Client: The target is the sporulation initiation factor Spo0A C-terminal domain-containing protein from Pumilibacter.

Target sequence: MEKQVTRMTVQRLLISLGVTPKSNGYRYLTSAIMIKLEKRPGDVTMLRLCEQLGAENNATAASVERSMRFAIERAYNLNKLSGINDLFNAYVITKSPTLSDFIMYLVEYLDSFYQFDDLRIV

Starting minibinder: NEMFREIGRYLSGEQTAEVRRLYDRLGTREKRRSFAATFRVVKHDFADKGDLAATYRNLVIAAENLAAQ

Predicted structure:
Amino acid sequence: MEKQVTRMTVQRLLISLGVTPKSNGYRYLTSAIMIKLEKRPGDVTMLRLCEQLGAENNATAASVERSMRFAIERAYNLNKLSGINDLFNAYVITKSPTLSDFIMYLVEYLDSFYQFDDLRIV
Amino acid sequence: NEMFREIGRYLSGEQTAEVRRLYDRLGTREKRRSFAATFRVVKHDFADKGDLAATYRNLVIAAENLAAQ
Repeated sequence: MEKQVTRMTVQRLLISLGVTPKSNGYRYLTSAIMIKLEKRPGDVTMLRLCEQLGAENNATAASVERSMRFAIERAYNLNKLSGINDLFNAYVITKSPTLSDFIMYLVEYLDSFYQFDDLRIV
Repeated sequence: NEMFREIGRYLSGEQTAEVRRLYDRLGTREKRRSFAATFRVVKHDFADKGDLAATYRNLVIAAENLAAQ
């Protein structure tokens, strides 16, 4: 029953939401979401996540966090994050989301609607 | 049950009963799982803002949209 979520799955979702491959945050957000999908809620703090990604990419945790936040804010300012409302058929995005909330929104979608409704992701 | 206990923290008893009625009519486990995911997303945002009317409206919309699928 459950579909495999791959890095390509996450990347296509991010692109549809205005987080483009040209952004440093794109690579980090892809990895962050994959890590969160493999863990139970609460198993990985945002600090530890950014530290892990920093170590893997020869960057500080702060730089990783900033790159991800910037990509999200840019997508919001381009009016691309309203696509999250379409994913949930609800008014989820009312302002620019925090990094933690953005990751949670995508993880919740990938663990629910995506598993049962292929038409929402190409 | 745990989810509706938590929903009751944001909504009146009448509102909670209406949302439960809509939820019970979803008909499939998949729709109910998707509703629960939507609640977790919507709840997080509204817990910070205290907008209880928007919370109720979002849950009704979510249940109605899932029922229509």

Consultant: The structures and binding effects are all predicted rather than measured, so they may be mistaken.

Client: What does V41G do in the binder's third helix?

Consultant: This mutant is expected to be a much weaker binder. V41 nestles among the target's F88, V92, Y105 and E108, and with glycine no reliable bound arrangement emerges. Removing the side chain probably empties a largely hydrophobic site and may loosen the helix.

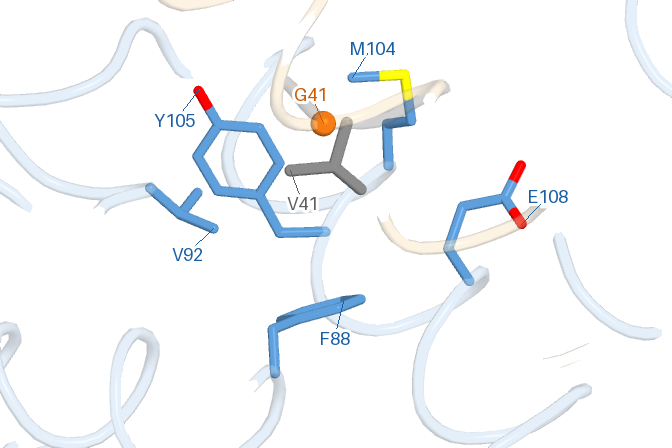
V41G overlaid on the lead's pose, with the old residue gray, the new one orange and target residues F88, V92, M104, Y105 and E108 blue. Dashes in these pictures mark polar contacts in a single prediction; the text goes by what most predictions agree on, which may be fewer bonds.

Client: How about A37D/D45Q, in the same helix?

Consultant: A much weaker binder is expected. A37 grazes the target's F88, E108 and S112, while D45 hydrogen-bonds to its T94. The mutant cannot be placed with confidence. A charge beside the target's F88 could be costly, but the two changes cannot be separated.

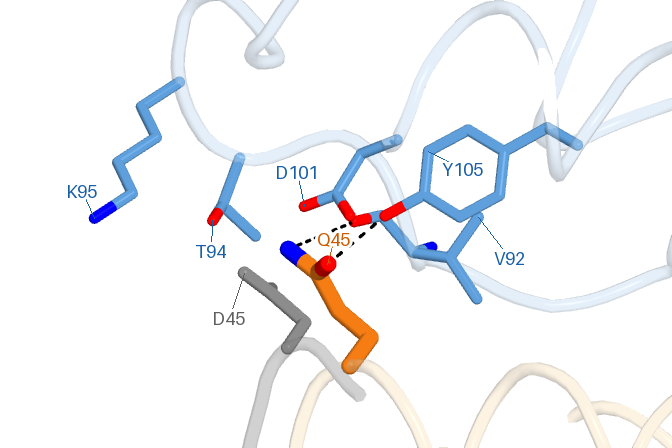
D45Q with target residues V92, T94, K95, D101 and Y105.

Client: And V42I/A62V, spanning helices 3 and 4?

Consultant: The pair is expected to make a far weaker binder. V42 only brushes the target's V92, and A62 its N89, yet enlarging both leaves no convincing complex. Room may be limited at either position.

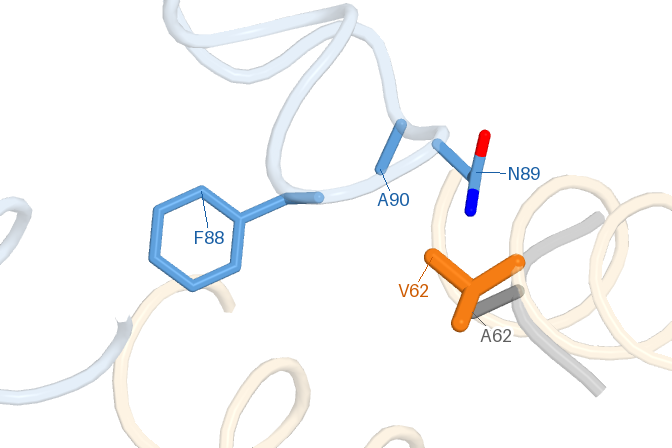
A62V with target residues F88, N89 and A90.

Client: What happens with A62D?

Consultant: It is expected to be a much weaker binder. The alanine's light touch on the target's N89 gives way to an uncertain binding mode. Aspartate needs water or polar partners, which this spot may not supply.

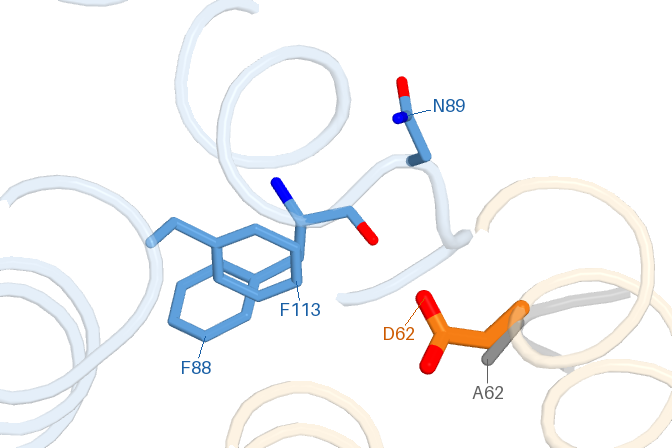
A62D overlaid on the lead's pose, with target residues F88, N89 and F113.

Client: What about T38Y in helix 3?

Consultant: The expectation is a far weaker binder. T38 lies at the edge of contact with the target's F88, A90 and F113, and the mutant finds no dependable fit. Those hydrophobic neighbours might seem to invite a ring, but tyrosine is probably too large.

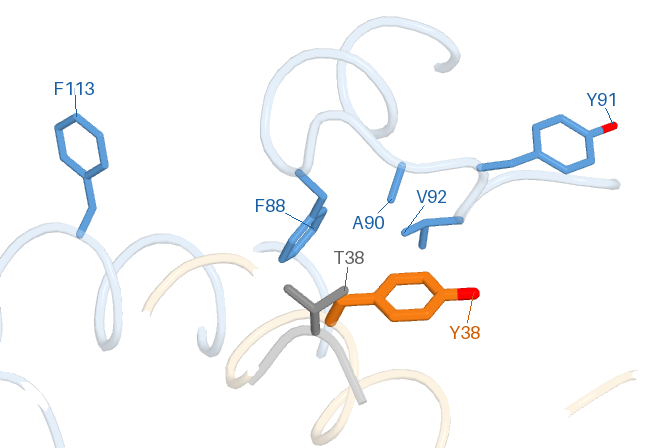
T38Y with target residues F88, A90, Y91, V92 and F113.

Client: Further along that helix, how does H44M fare?

Consultant: It is expected to be a weaker binder. H44 hydrogen-bonds to the target's D101 and rests against its M104, whereas the mutant's placement is uncertain. Methionine offers a nonpolar surface but cannot replace that hydrogen bond, which may explain the loss.

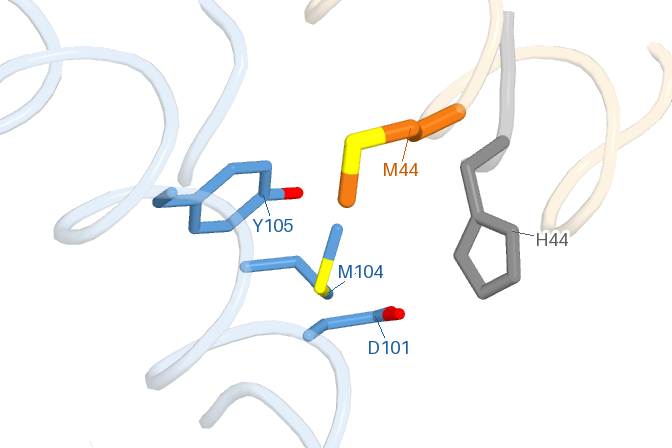
H44M with target residues D101, M104 and Y105.

Client: What does S34A do, earlier in helix 3?

Consultant: An about equally strong binder is expected. Both serine and alanine lean on the target's F113. Elsewhere, binder T38 gains a hydrogen bond to the target's F88 backbone and binder F46 meets target V92, while binder L66 loses touch with target F113. The starting design remains the current lead.

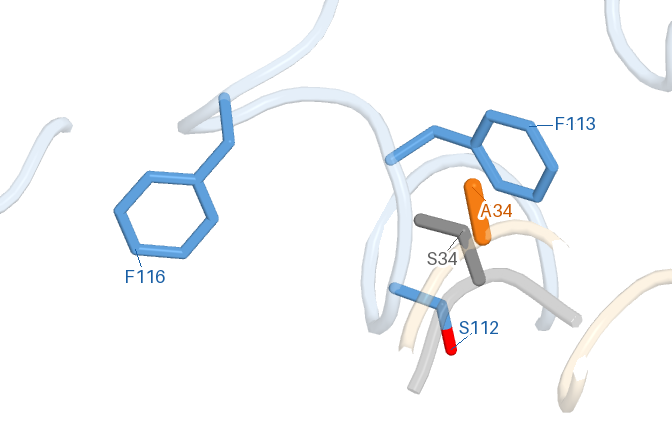
S34A with target residues S112, F113 and F116.

Client: And F4M, in helix 1?

Consultant: This mutant is expected to be a stronger binder, and it becomes the current lead. Neither phenylalanine nor methionine touches the target consistently here, so the contacts do not explain the gain.

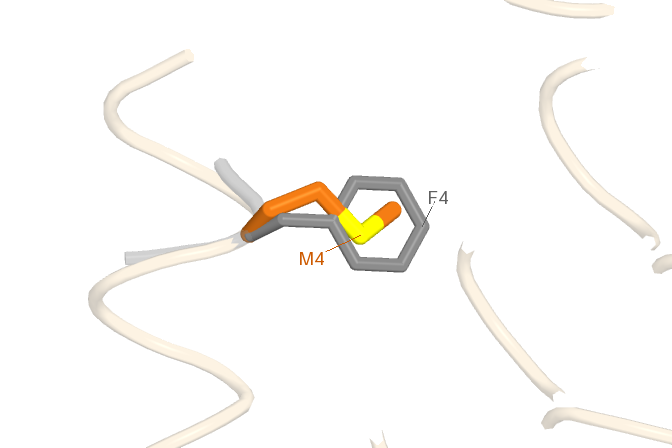
F4M, with no target residue close enough to draw.

Client: How does H44Y/N58L compare with that lead?

Consultant: It is expected to be a much weaker binder. In the lead, H44 rests on the target's M104, while N58 in helix 4 lies against the target's Y91 and hydrogen-bonds to its backbone. The mutant has no trustworthy pose. Leucine's side chain cannot make that bond and tyrosine adds bulk, so either could be responsible.

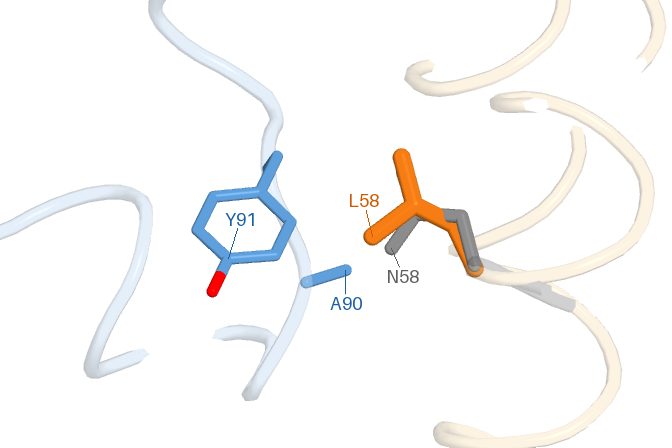
N58L overlaid on the lead's pose, with target residues A90 and Y91.

Client: What about K49F, late in helix 3?

Consultant: A weaker binder is expected. K49 has no lasting target contact in the current lead, whereas phenylalanine settles against the target's T94. The added contact brings no net benefit, and the reason for the decline is unclear.

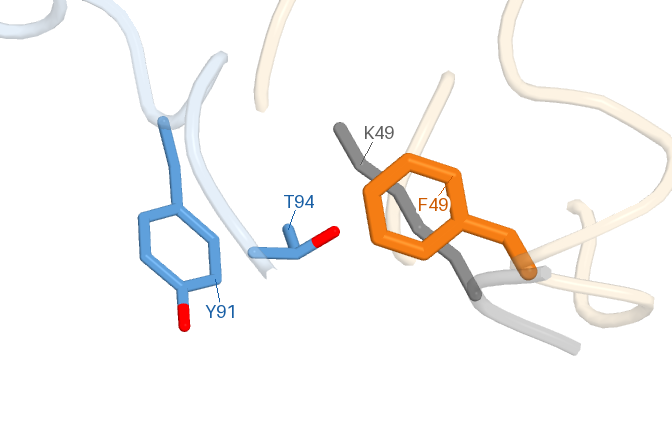
K49F with target residues Y91 and T94.

Client: What comes of S34E/T38R?

Consultant: Together they are expected to give a far weaker binder. S34 sits against the target's F113, and T38 skims its F88, A90 and F113. No credible complex remains with the new pair. Long, charged side chains probably suit this nonpolar patch poorly, though neither can be blamed individually.

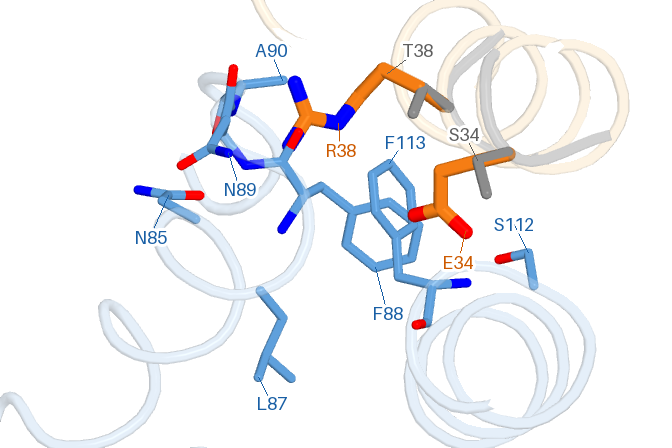
S34E/T38R overlaid on the lead's pose, with target residues including F88, A90, S112 and F113.

Client: And L66P, in helix 4?

Consultant: That is expected to be a much weaker binder. L66 lies against the target's F113, and with proline the binding mode is unresolved. Proline lacks both leucine's reach and a backbone NH, so it may disturb the contact and the helix together.

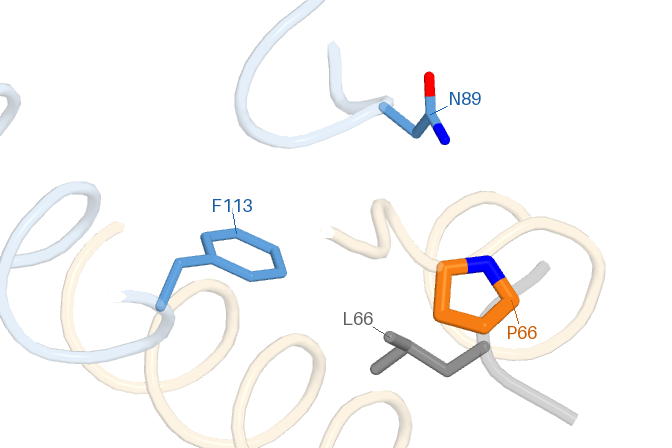
L66P with target residues N89 and F113.

Client: How does R33W/R40K do in helix 3?

Consultant: The mutant is expected to be a weaker binder. R33 forms a salt bridge with the target's E2, hydrogen-bonds to its D111 backbone and touches its F116. Tryptophan contacts the target's S112 and F116 but loses both polar links. K40 keeps R40's salt bridge to target E108 without the accompanying packing. These losses seem to outweigh a new hydrogen bond from binder T38 to the target's F88 backbone and new contact between binder D45 and target Y105.

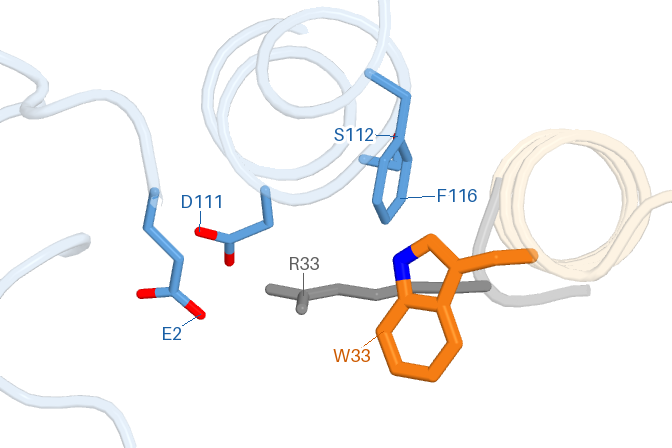
R33W with target residues E2, D111, S112 and F116.

Client: What about V41I/D45Y?

Consultant: A far weaker binder is expected. V41 fits among the target's F88, V92, Y105 and E108, while D45 in this lead only brushes its V92 and Y105. The mutant cannot be positioned reliably. Two larger side chains one turn apart may crowd the site, though either might suffice.

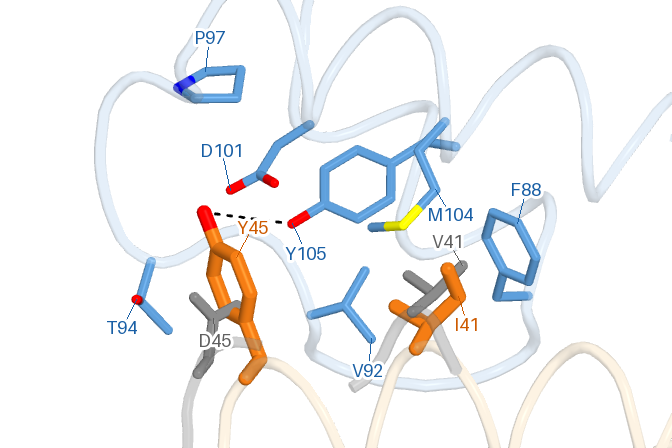
V41I/D45Y with target residues including F88, V92, T94, M104 and Y105.

Client: What does L66E do?

Consultant: It is expected to yield a much weaker binder. Leucine's contact with the target's F113 is replaced by no clear pose at all. Glutamate is comfortable in helices, so this result and the proline one together suggest that the hydrophobic side chain itself matters.

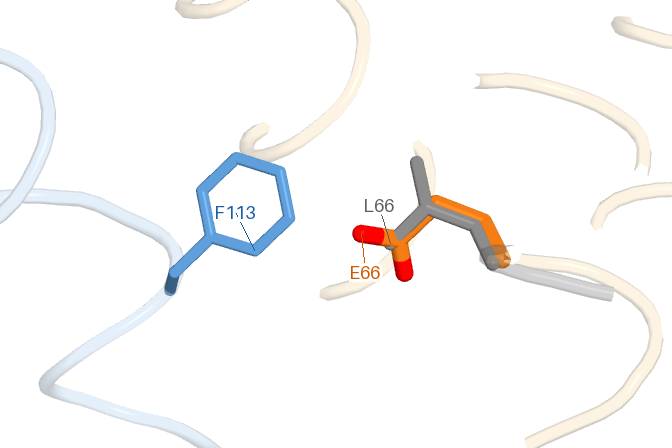
L66E overlaid on the lead's pose, with target residue F113.

Client: How about S34A/D45N?

Consultant: This pair is expected to make a much stronger binder, and it joins F4M in the current lead. Where D45 made only glancing contact, N45 hydrogen-bonds to the target's V92 backbone and Y105, and also presses against that tyrosine. A34 keeps serine's contact with target F113. Binder T38 gains packing and a backbone hydrogen bond with target F88, and binder F46 reaches target V92, although binder E30 leaves target F116.

Since S34A alone made little difference earlier, D45N is the likelier cause. Asparagine is about aspartate's size but is neutral and can donate hydrogen bonds, which plausibly suits this site.

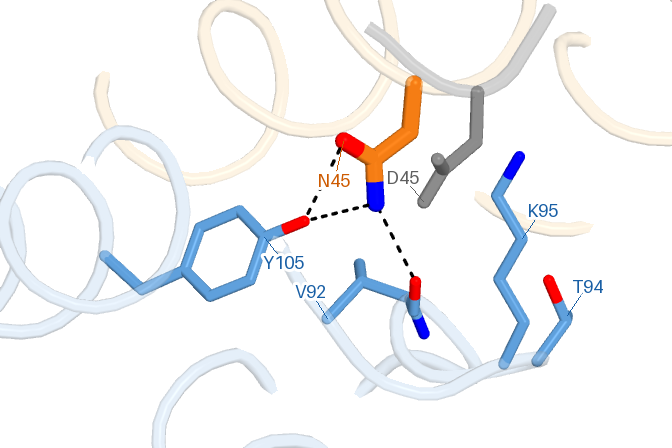
D45N with target residues V92, T94, K95 and Y105.

Client: And N65L, in helix 4?

Consultant: The expected result is a much weaker binder. Leucine still touches the target's N89 but loses asparagine's hydrogen bond to its backbone. Binder L66 and Q69 also let go of that residue, and binder T38 loses its packing against target F88. New contacts from binder E30 to target F116 and binder F46 to target Y91 do not compensate. The lost bond probably anchors this end of the helix.

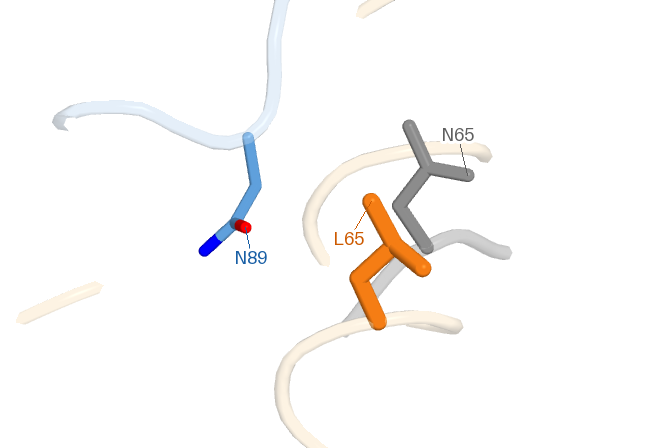
N65L with target residue N89.

Client: What happens with N58Q?

Consultant: It is expected to be a stronger binder and becomes the current lead. Glutamine keeps both the hydrogen bond to the target's Y91 backbone and the packing against that residue, while asparagine's contact with target A90 drops away. The longer amide may reach more comfortably, but no new contact accounts for the gain.

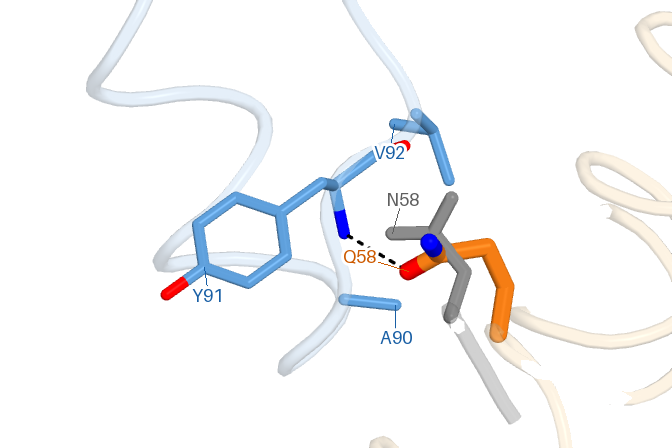
N58Q with target residues A90, Y91 and V92.

Client: What about A34V?

Consultant: A weaker binder is expected, so alanine stays. A34 has no persistent target contact in this lead, and valine merely grazes the target's L87, N89 and S112. Binder A37 gains packing against target E108, while binder H44 loses packing against target D101. The branched side chain may shift or destabilize helix 3.

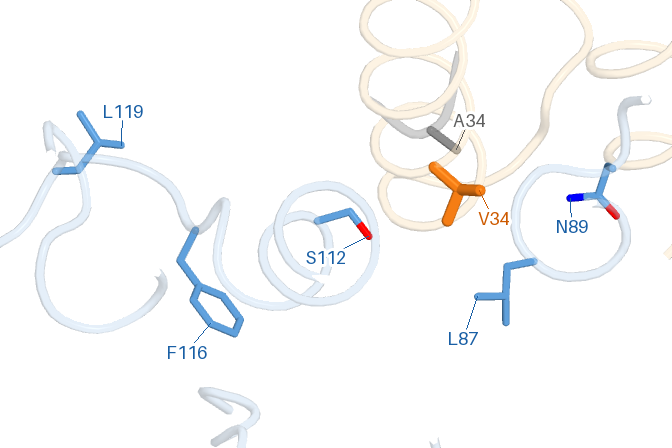
A34V with target residues L87, N89, S112, F116 and L119.

Client: Which design comes out best overall?

Consultant: F4M/S34A/D45N/N58Q, which is expected to be a much stronger binder than the starting design and has a confidently predicted interface.

Final sequence: NEMMREIGRYLSGEQTAEVRRLYDRLGTREKRRAFAATFRVVKHNFADKGDLAATYRQLVIAAENLAAQ

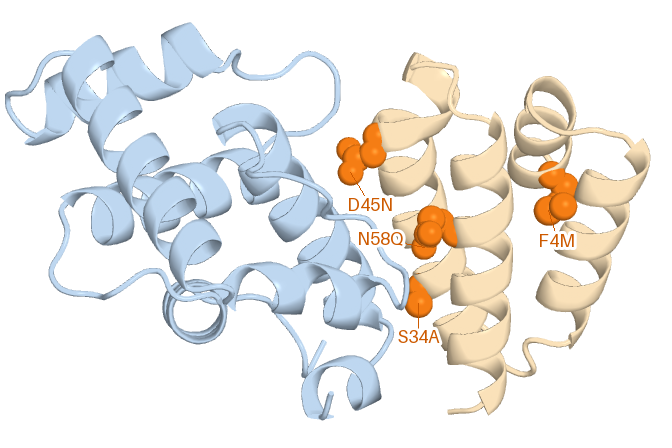
The whole final complex, with the target pale blue, the binder pale orange and the side chains that differ from the start as orange spheres.

Client: So what does this target want from a binder?

Consultant: The predictions favor compact packing surrounded by hydrogen bonds, many to the target's backbone from F88 to V92. On binder helix 3, that means valine at 41 against target F88, V92 and Y105, threonine at 38 bonding to target F88, and asparagine at 45 linking target V92 and Y105. Binder H44 pairs with target D101, binder F46 covers target V92 and T94, and arginines at 33 and 40 engage the target's D111 backbone and E108, respectively.

On helix 4, they favor amides, with glutamine at 58 for the target's Y91 backbone and asparagine at 65 for its N89 backbone, beside a hydrophobic leucine at 66. Binder position 34 does best small, and methionine at 4 helps for no evident reason.

The predictions disfavor glycine at 41, a bulky ring at 38 or 49, methionine at 44, acidic residues at 62 or 66, proline at 66 and leucine in place of the amide at 65. Paired changes also suggest caution about adding bulk or charge along the binding face of helix 3, where modest side chains with suitable hydrogen-bonding groups are predicted to serve best.